Design review of a minibinder against a bacterial plasmid stabilization protein

Target, the plasmid stabilization protein: MPYSIIYKLSAAKALREVHPADRKRIARAIEALAVTPRSPGAIQLAGGEGELRIRVGDYRIVSHIDDGTVLVLVLRIEHRVEAAPTSGARES

Starting binder, 82 residues: DDDDELMLIIVTTKDGGRRYYKVTPRPIEKDGKPWVRFIIREINPDGPDEKEVGEVDAPAEELKSKKGYLKAMKQILKILRQ

Here is the predicted structure of the unmutated complex.
């Protein structure tokens, strides 16, 4: 069963502020989560409540996956340069 | 310039189709307590058509936690999946 996708309000606002070409690419990557919510390249964030991070170009997408309601909740969309506390050795 | 608090919902149907909704939160008051009314409108990504399809009210205090926010989202999904 494909997942429904909900953007948290702050995430939807962040996406709207992204450059149009990047916005389209990010939106398509997020829509793909409906079919494959846990992609092979996703990173599960430690210490969270099972949050998952995927990378799309220079952006990081943080989501929460609720299998019980078949839902992907998009929590944050961050530009690496703006959001980078520079401990990013583990990611490009 | 637009409604800065829009939320986008994409519901993927069983046969692989997609339906798109925007949700506008409105602060309201019930019995002197703050609540949020989520107004749900179906949108057409290829055109200008919009149609209100439902509302969900949630106490503003519940929305401060992830659990409460998810509860409200589940209520919205229940409407949209039926």
């Amino acid at each position: 069963m494909p997942y429904s996708i909900i953007y948290k309000l702050s995430a939807a606002k962040a996406l709207r502020e992204v450059h149009p070409a990047d916005r389209k690419r990010i939106a398509r990557a997020i829509e793909a989560l409906a079919v494959t919510p846990r992609s092979p390249g996703a990173i599960q964030l430690a210490g969270g409540e099972g949050e998952l991070r995927i990378r799309v170009g220079d952006y990081r997408i943080v989501s929460h996956i609720d299998d019980g309601t078949v839902l992907v909740l998009v929590l944050r969309i961050e530009h690496r340069v703006e959001a980078a506390p520079t401990s990013g050795a583990r990611e490009s | 310039d637009d409604d800065d608090e829009l939320m986008l919902i994409i519901v993927t149907t069983k046969d692989g189709g997609r339906r798109y909704y925007k949700v506008t939160p409105r602060p309201i008051e019930k019995d002197g307590k703050p609540w949020v009314r989520f107004i749900i409108r179906e949108i057409n990504p290829d055109g200008p058509d919009e149609k209100e399809v439902g509302e969900v009210d949630a106490p503003a205090e519940e929305l401060k936690s992830k659990k409460g926010y998810l509860k409200a989202m589940k209520q919205i999904l229940k409407i949209l999946r039926q």

The site lay mainly on the target's strands. In the starting model, the binder's first strand paired with one of them, through backbone hydrogen bonds from binder L8 and I10 to target Y7 and I5. The binder's second helix lay across target I6, H64, L71 and L73, a largely nonpolar patch bordered by the acidic E49, E51 and D66. Its second strand reached target L9 and E31.

Each step made an edit to the best design so far, called the parent. All structures and binding effects here are computed estimates, which only experiments could confirm.

Step 1. R18→Y appeared to leave predicted affinity for the target lower. On the binder's second strand, R18 had formed a salt bridge with target E31, whereas the tyrosine could not be placed reliably. Losing the positive partner for that carboxylate probably accounted for the drop, and the starting design remained the parent.

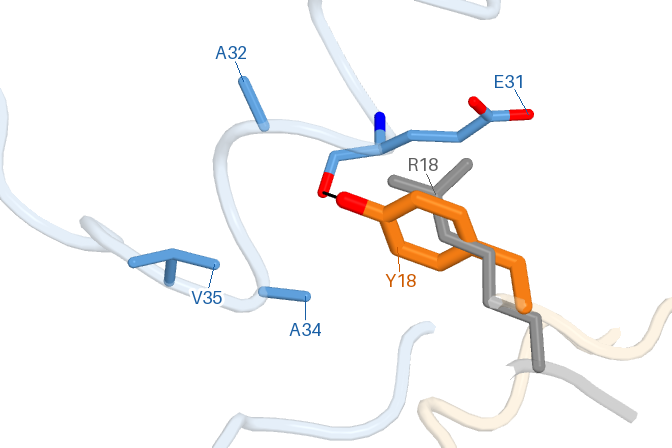
R18→Y near target E31, A32, A34 and V35, with the old side chain in gray, the new one in orange and target residues in blue. Each close-up shows one of several predicted models, with close polar atoms joined by dashes; a bond that most other predictions lack is treated as absent in the text.

Step 2. The binder bearing L6→Y was predicted to engage the target far more tightly than the parent. From a binder loop, L6 had only grazed target L9 and A12, while the tyrosine rested against target R16. Its flat ring may have had the shape and reach to lie along the arginine, a favorable pairing. Although binder M7 lost its contact with target I6, this design became the parent.

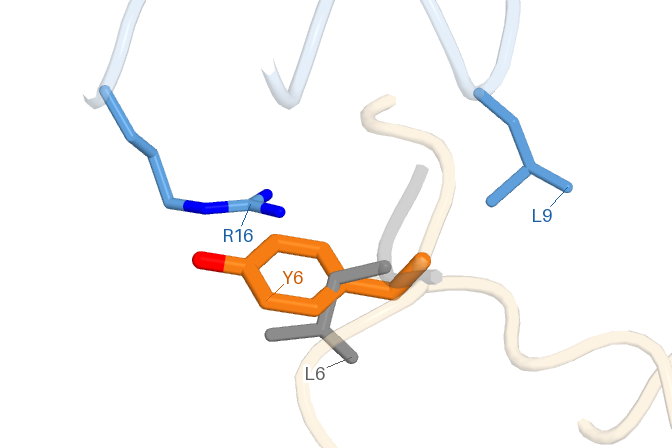
L6→Y with target L9 and R16.

Step 3. K66→R made computed binding stronger. In the binder's second helix, K66 had formed a salt bridge with target E51 and leaned on target H64. Arginine kept both interactions, adding a hydrogen bond to H64 and packing against target L75. Its longer side chain and broad guanidinium group probably let it serve the acid and the histidine at once. The edit was carried forward alongside Y6.

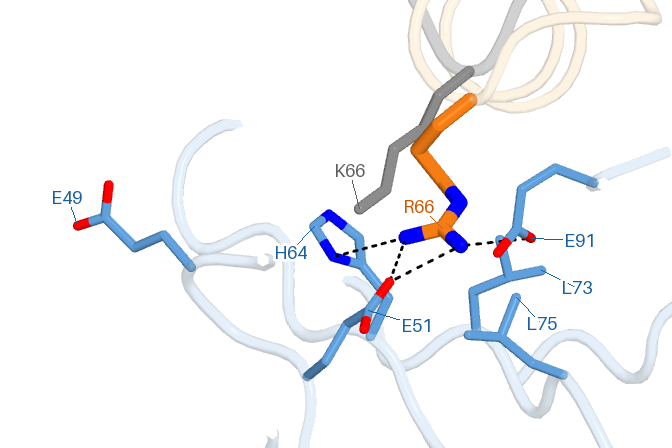
K66→R among target E49, E51, H64, L73 and L75.

Step 4. Put simply, Y69→L made the modelled binder stick much less tightly. Binder Y69, also in the second helix, had packed against target K8 and L73, and leucine scarcely reached either. A shorter aliphatic side chain apparently could not fill the space that the ring had covered. Y69 stayed.

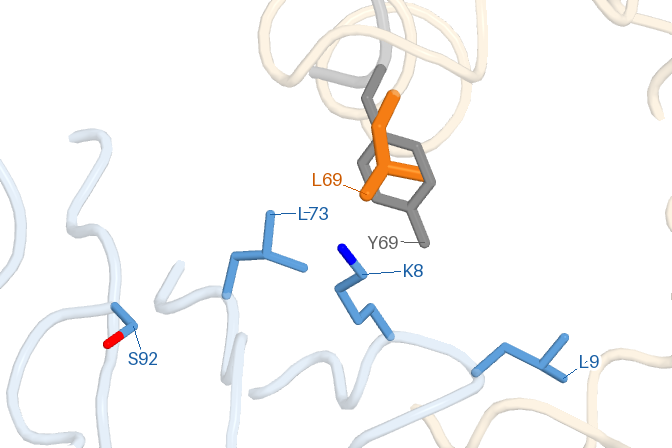
Y69→L beside target K8, L9 and L73.

Step 5. L70→R likely made the design a looser binder than the parent, by prediction. In the second helix, binder L70 had lain against target H64. Arginine kept that contact and added a salt bridge to target E49, while binder T12 and R18 gained hydrogen bonds to the backbone of target Y3 and E31. However, binder R66 no longer packed against H64. Crowding that neighbor and putting a charge in a nonpolar spot may have outweighed the gains, and the edit was dropped.

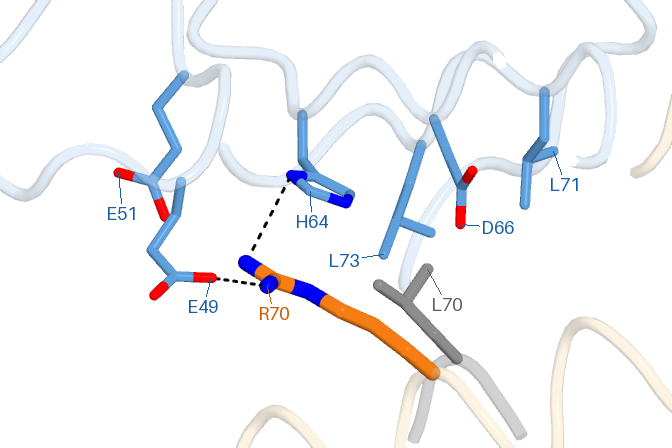
L70→R with target E49, E51, H64, D66, L71 and L73.

Step 6. With L70→D, predicted target binding was greatly diminished. The packing against target H64 disappeared, and the new carboxylate sat close to target D66. Binder L77 also lost contact with target S4, though binder R18 settled against target E31. Lost nonpolar bulk was a likely cause, perhaps compounded by repulsion between the acids. The parent kept L70.

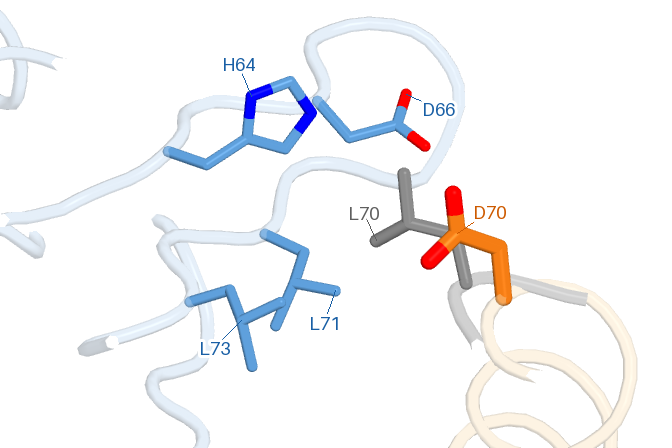
L70→D near target H64, D66, L71 and L73.

Step 7. K74→R seemed to leave computed affinity about where it was. Either side chain at this position in the binder's second helix rested on target T69, so the guanidinium apparently found nothing more to do. Binder R18 gained packing against target E31 without evident benefit, and the parent was unchanged.

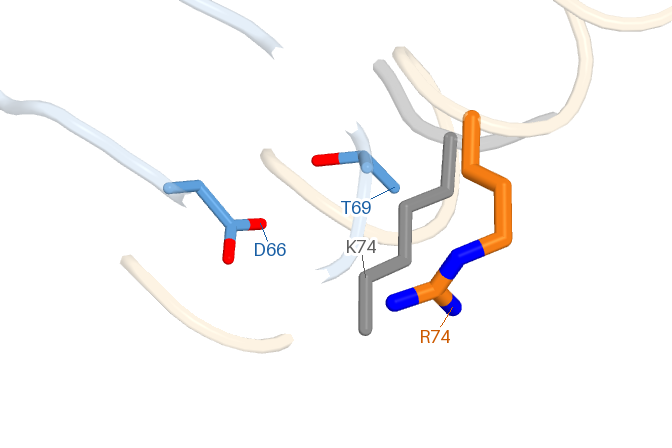
K74→R beside target D66 and T69.

Step 8. The binder bearing I9→A was expected to engage the target about as tightly as the parent. On the first strand, binder I9 had packed against target I6, while alanine only brushed target I5 and I6. Binder R18 gained packing with target E31 and a hydrogen bond to its backbone. Either these compensated or the isoleucine added little to a strand held by its backbone. The edit was not kept.

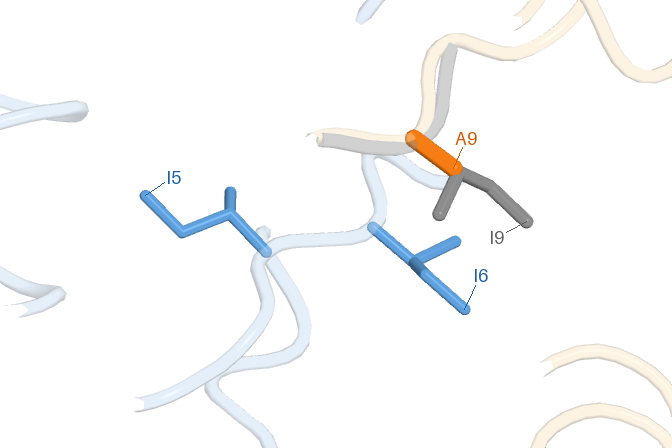
I9→A with target I5 and I6.

Step 9. P25→K made no appreciable difference to predicted binding. On the second strand, binder P25 had sat against target L9, which lysine hardly touched, and binder R18 again picked up packing with target E31. The proline's contact was probably a minor one. The parent stood.

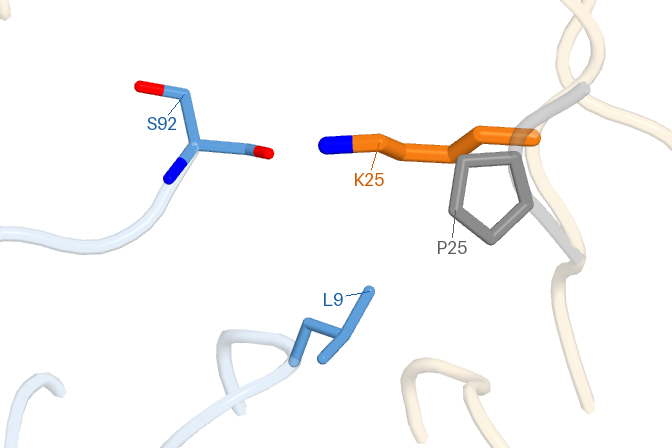
P25→K near target L9 and S92.

Step 10. R66→Y made the binder stick less tightly in the prediction. Tyrosine still packed against target H64 and hydrogen-bonded to it, and it also touched target E49. It gave up the salt bridge to target E51 and the contact with target L75, which suggested that satisfying the histidine was not enough beside this acidic edge. R66 was retained.

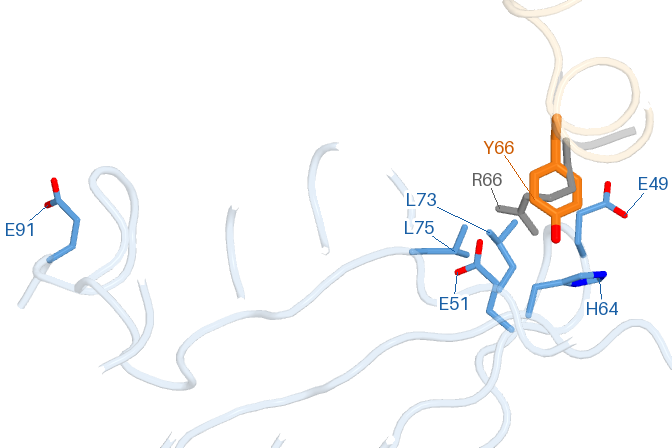
R66→Y among target E49, E51, H64, L73 and L75.

Step 11. R66→S likely gave a looser binder than the parent, as modelled. Serine made no lasting contact with the target, so the arginine's interactions with target E51, H64 and L75 all disappeared. It lacked the charge and was presumably too short to span the gap from the helix. The edit was set aside.

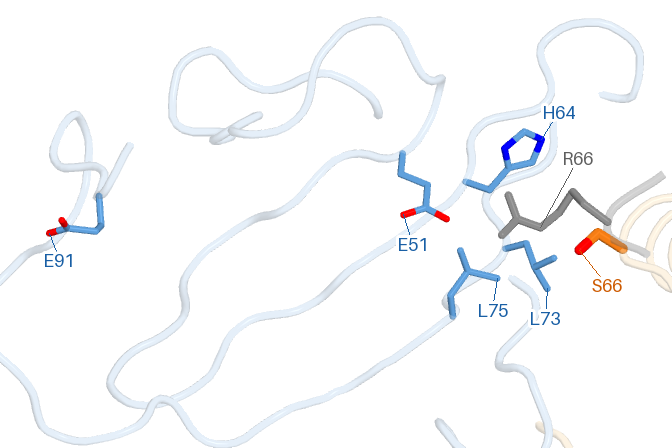
R66→S with target E51, H64, L73 and L75.

Step 12. With R81→F, computed target binding was roughly preserved. Near the end of the second helix, binder R81 had hydrogen-bonded to target S4 and to the backbone of target T69 and V70. Phenylalanine merely skimmed S4, while binder L70 gained a contact with target L71. Those hydrogen bonds may have been worth little in competition with water, or the new packing offset their loss. The parent kept R81.

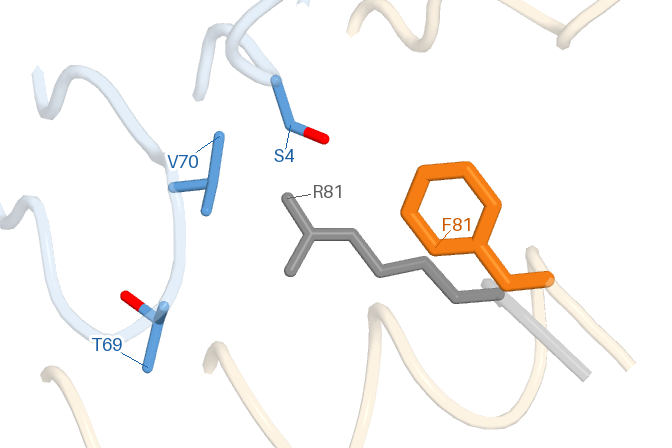
R81→F beside target S4, T69 and V70.

Step 13. K64→H appeared to leave predicted affinity essentially unchanged. Neither lysine nor histidine held a steady contact with the target from this position in the binder's first helix, which probably explained the indifference. The only new contact was binder R18 packing against target E31, and the edit was not carried forward.

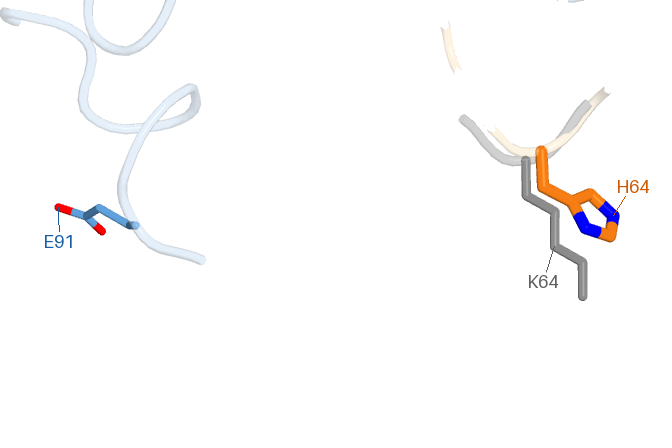
K64→H with target E91.

Step 14. The binder bearing L77→P was predicted to engage the target far less tightly than the parent. From the second helix, binder L77 had covered target S4, I6 and L71, and proline no longer reached L71. Proline also lacks the backbone NH that a helix uses for hydrogen bonding, so it may have distorted this one. Consistent with that, binder R66 lost its packing against target H64 and binder K74 came to rest on target D66. L77 stayed.

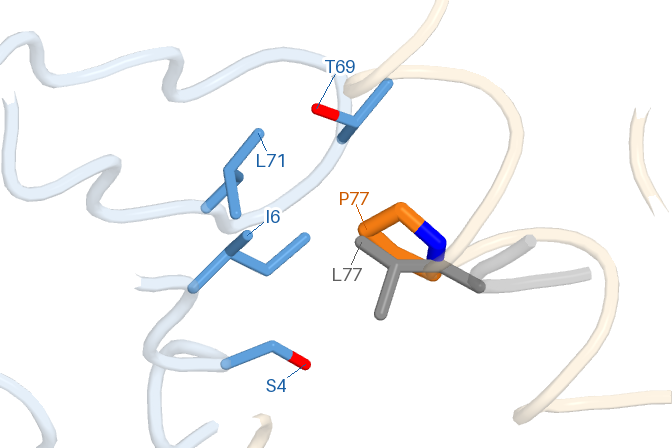
L77→P near target S4, I6, T69 and L71.

Step 15. Y6→Q made modelled binding weaker. Where the loop tyrosine had lain against target R16, glutamine made only glancing contact with target L9, A12 and R16. Binder P25 also came away from target L9. A flexible polar side chain seemed a poor substitute for the tyrosine's flat face, and the edit was dropped.

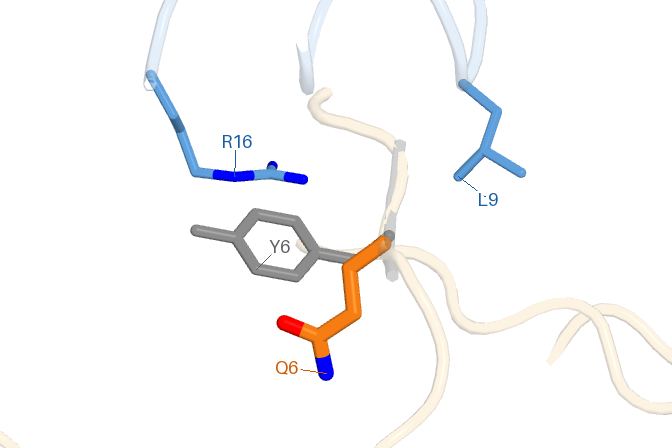
Y6→Q beside target L9 and R16.

Step 16. In short, L70→S was computed to make the binder stick much less tightly. Serine lost the packing against target H64 and barely met target D66. A new hydrogen bond from binder Y6 to target R16, and packing of binder R18 against target E31, did not make up for it. Since neutral serine, like aspartate, cost so much, missing bulk was probably the shared problem. The parent again kept L70.

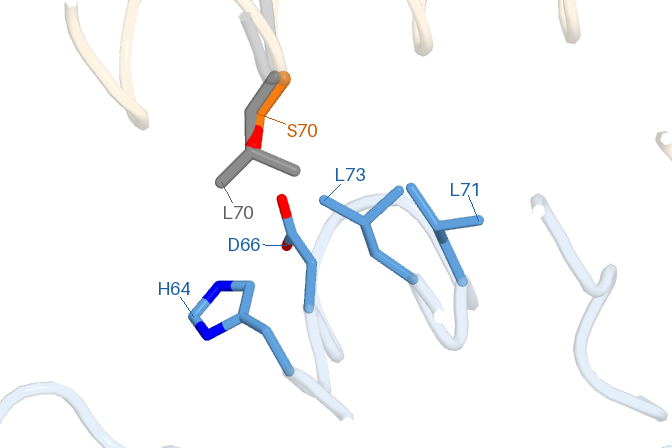
L70→S with target H64, D66, L71 and L73.

Step 17. Y6→W likely made the design a far looser binder than the parent, according to the prediction. Tryptophan lost the packing against target R16 and only grazed target L9 and A12. Binder R66 also stopped packing against target H64, while binder R18 gained a hydrogen bond to the backbone of target E31. An aromatic ring alone was apparently insufficient, and the larger indole may not have fitted where tyrosine did. Y6 was retained.

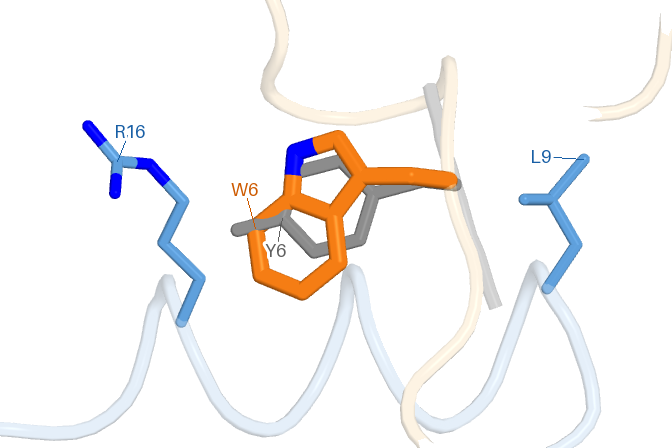
Y6→W near target L9 and R16.

Step 18. With K64→R, expected target binding was about the same. Like the lysine it replaced, arginine found no stable partner on the target, supporting the view that this first-helix position lay outside the working interface. Binder R18 once more gained packing with target E31, and the parent stood.

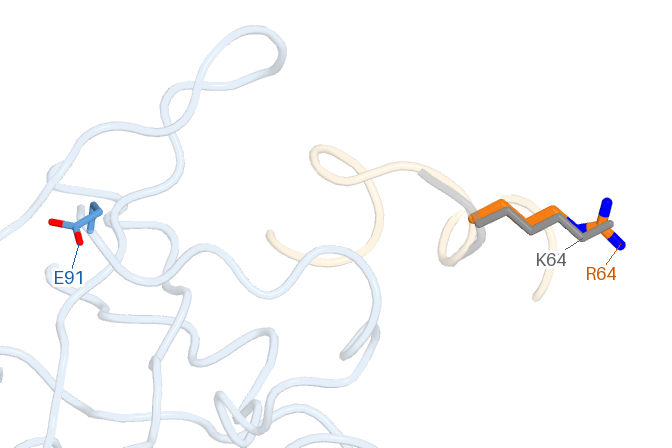
K64→R with target E91.

Step 19. T12→P appeared to leave predicted affinity higher. On the binder's first strand, T12 had packed against target P2 alone, whereas proline lay against target P2, Y3 and S4. Its compact ring probably fitted this stretch more closely, and it may also have stiffened the backbone just beyond the paired strands. The edit was kept.

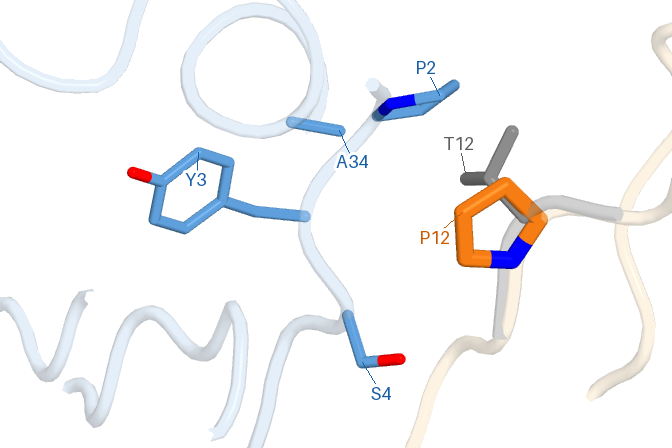
T12→P among target P2, Y3, S4 and A34.

The best design overall was the starting binder with L6→Y + T12→P + K66→R. It ranked far above the start in predicted binding, and its interface was modelled with confidence.

Final binder: DDDDEYMLIIVPTKDGGRRYYKVTPRPIEKDGKPWVRFIIREINPDGPDEKEVGEVDAPAEELKSRKGYLKAMKQILKILRQ

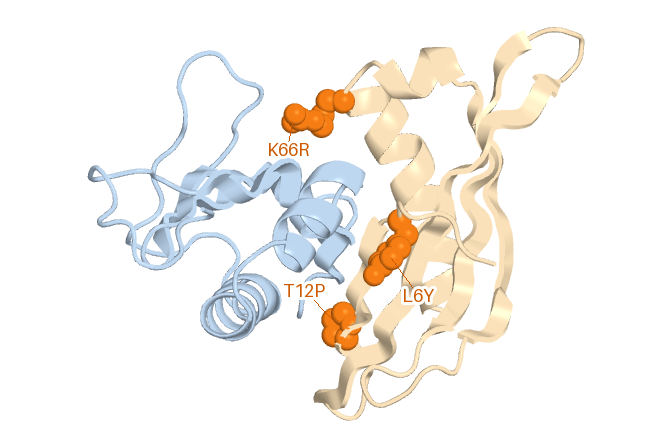
The whole final complex, with the target in pale blue, the binder in pale orange and the side chains changed by L6→Y + T12→P + K66→R as orange spheres.

For this target, the predictions favor a binder that pairs a strand with target I5 and Y7 and lays a helix across the adjoining nonpolar patch. Around the strand, they favor tyrosine at binder position 6 against target R16, proline at 12 against target P2 to S4, and arginine at 18 opposite target E31. Along the helix, they favor arginine at binder position 66 for target E51, H64 and L75, and tyrosine at 69 for target K8 and L73. Leucine suits binder position 70, over target H64, and position 77, over target I6 and L71.

Binder positions 9, 25, 64, 74 and 81 tolerated the edits tried, with no predicted gain. The predictions argue against leucine, glutamine or tryptophan at binder position 6, removing the positive charge at 18 or 66, trading the ring at 69 for leucine, small or charged side chains at 70, and proline in the helix at 77.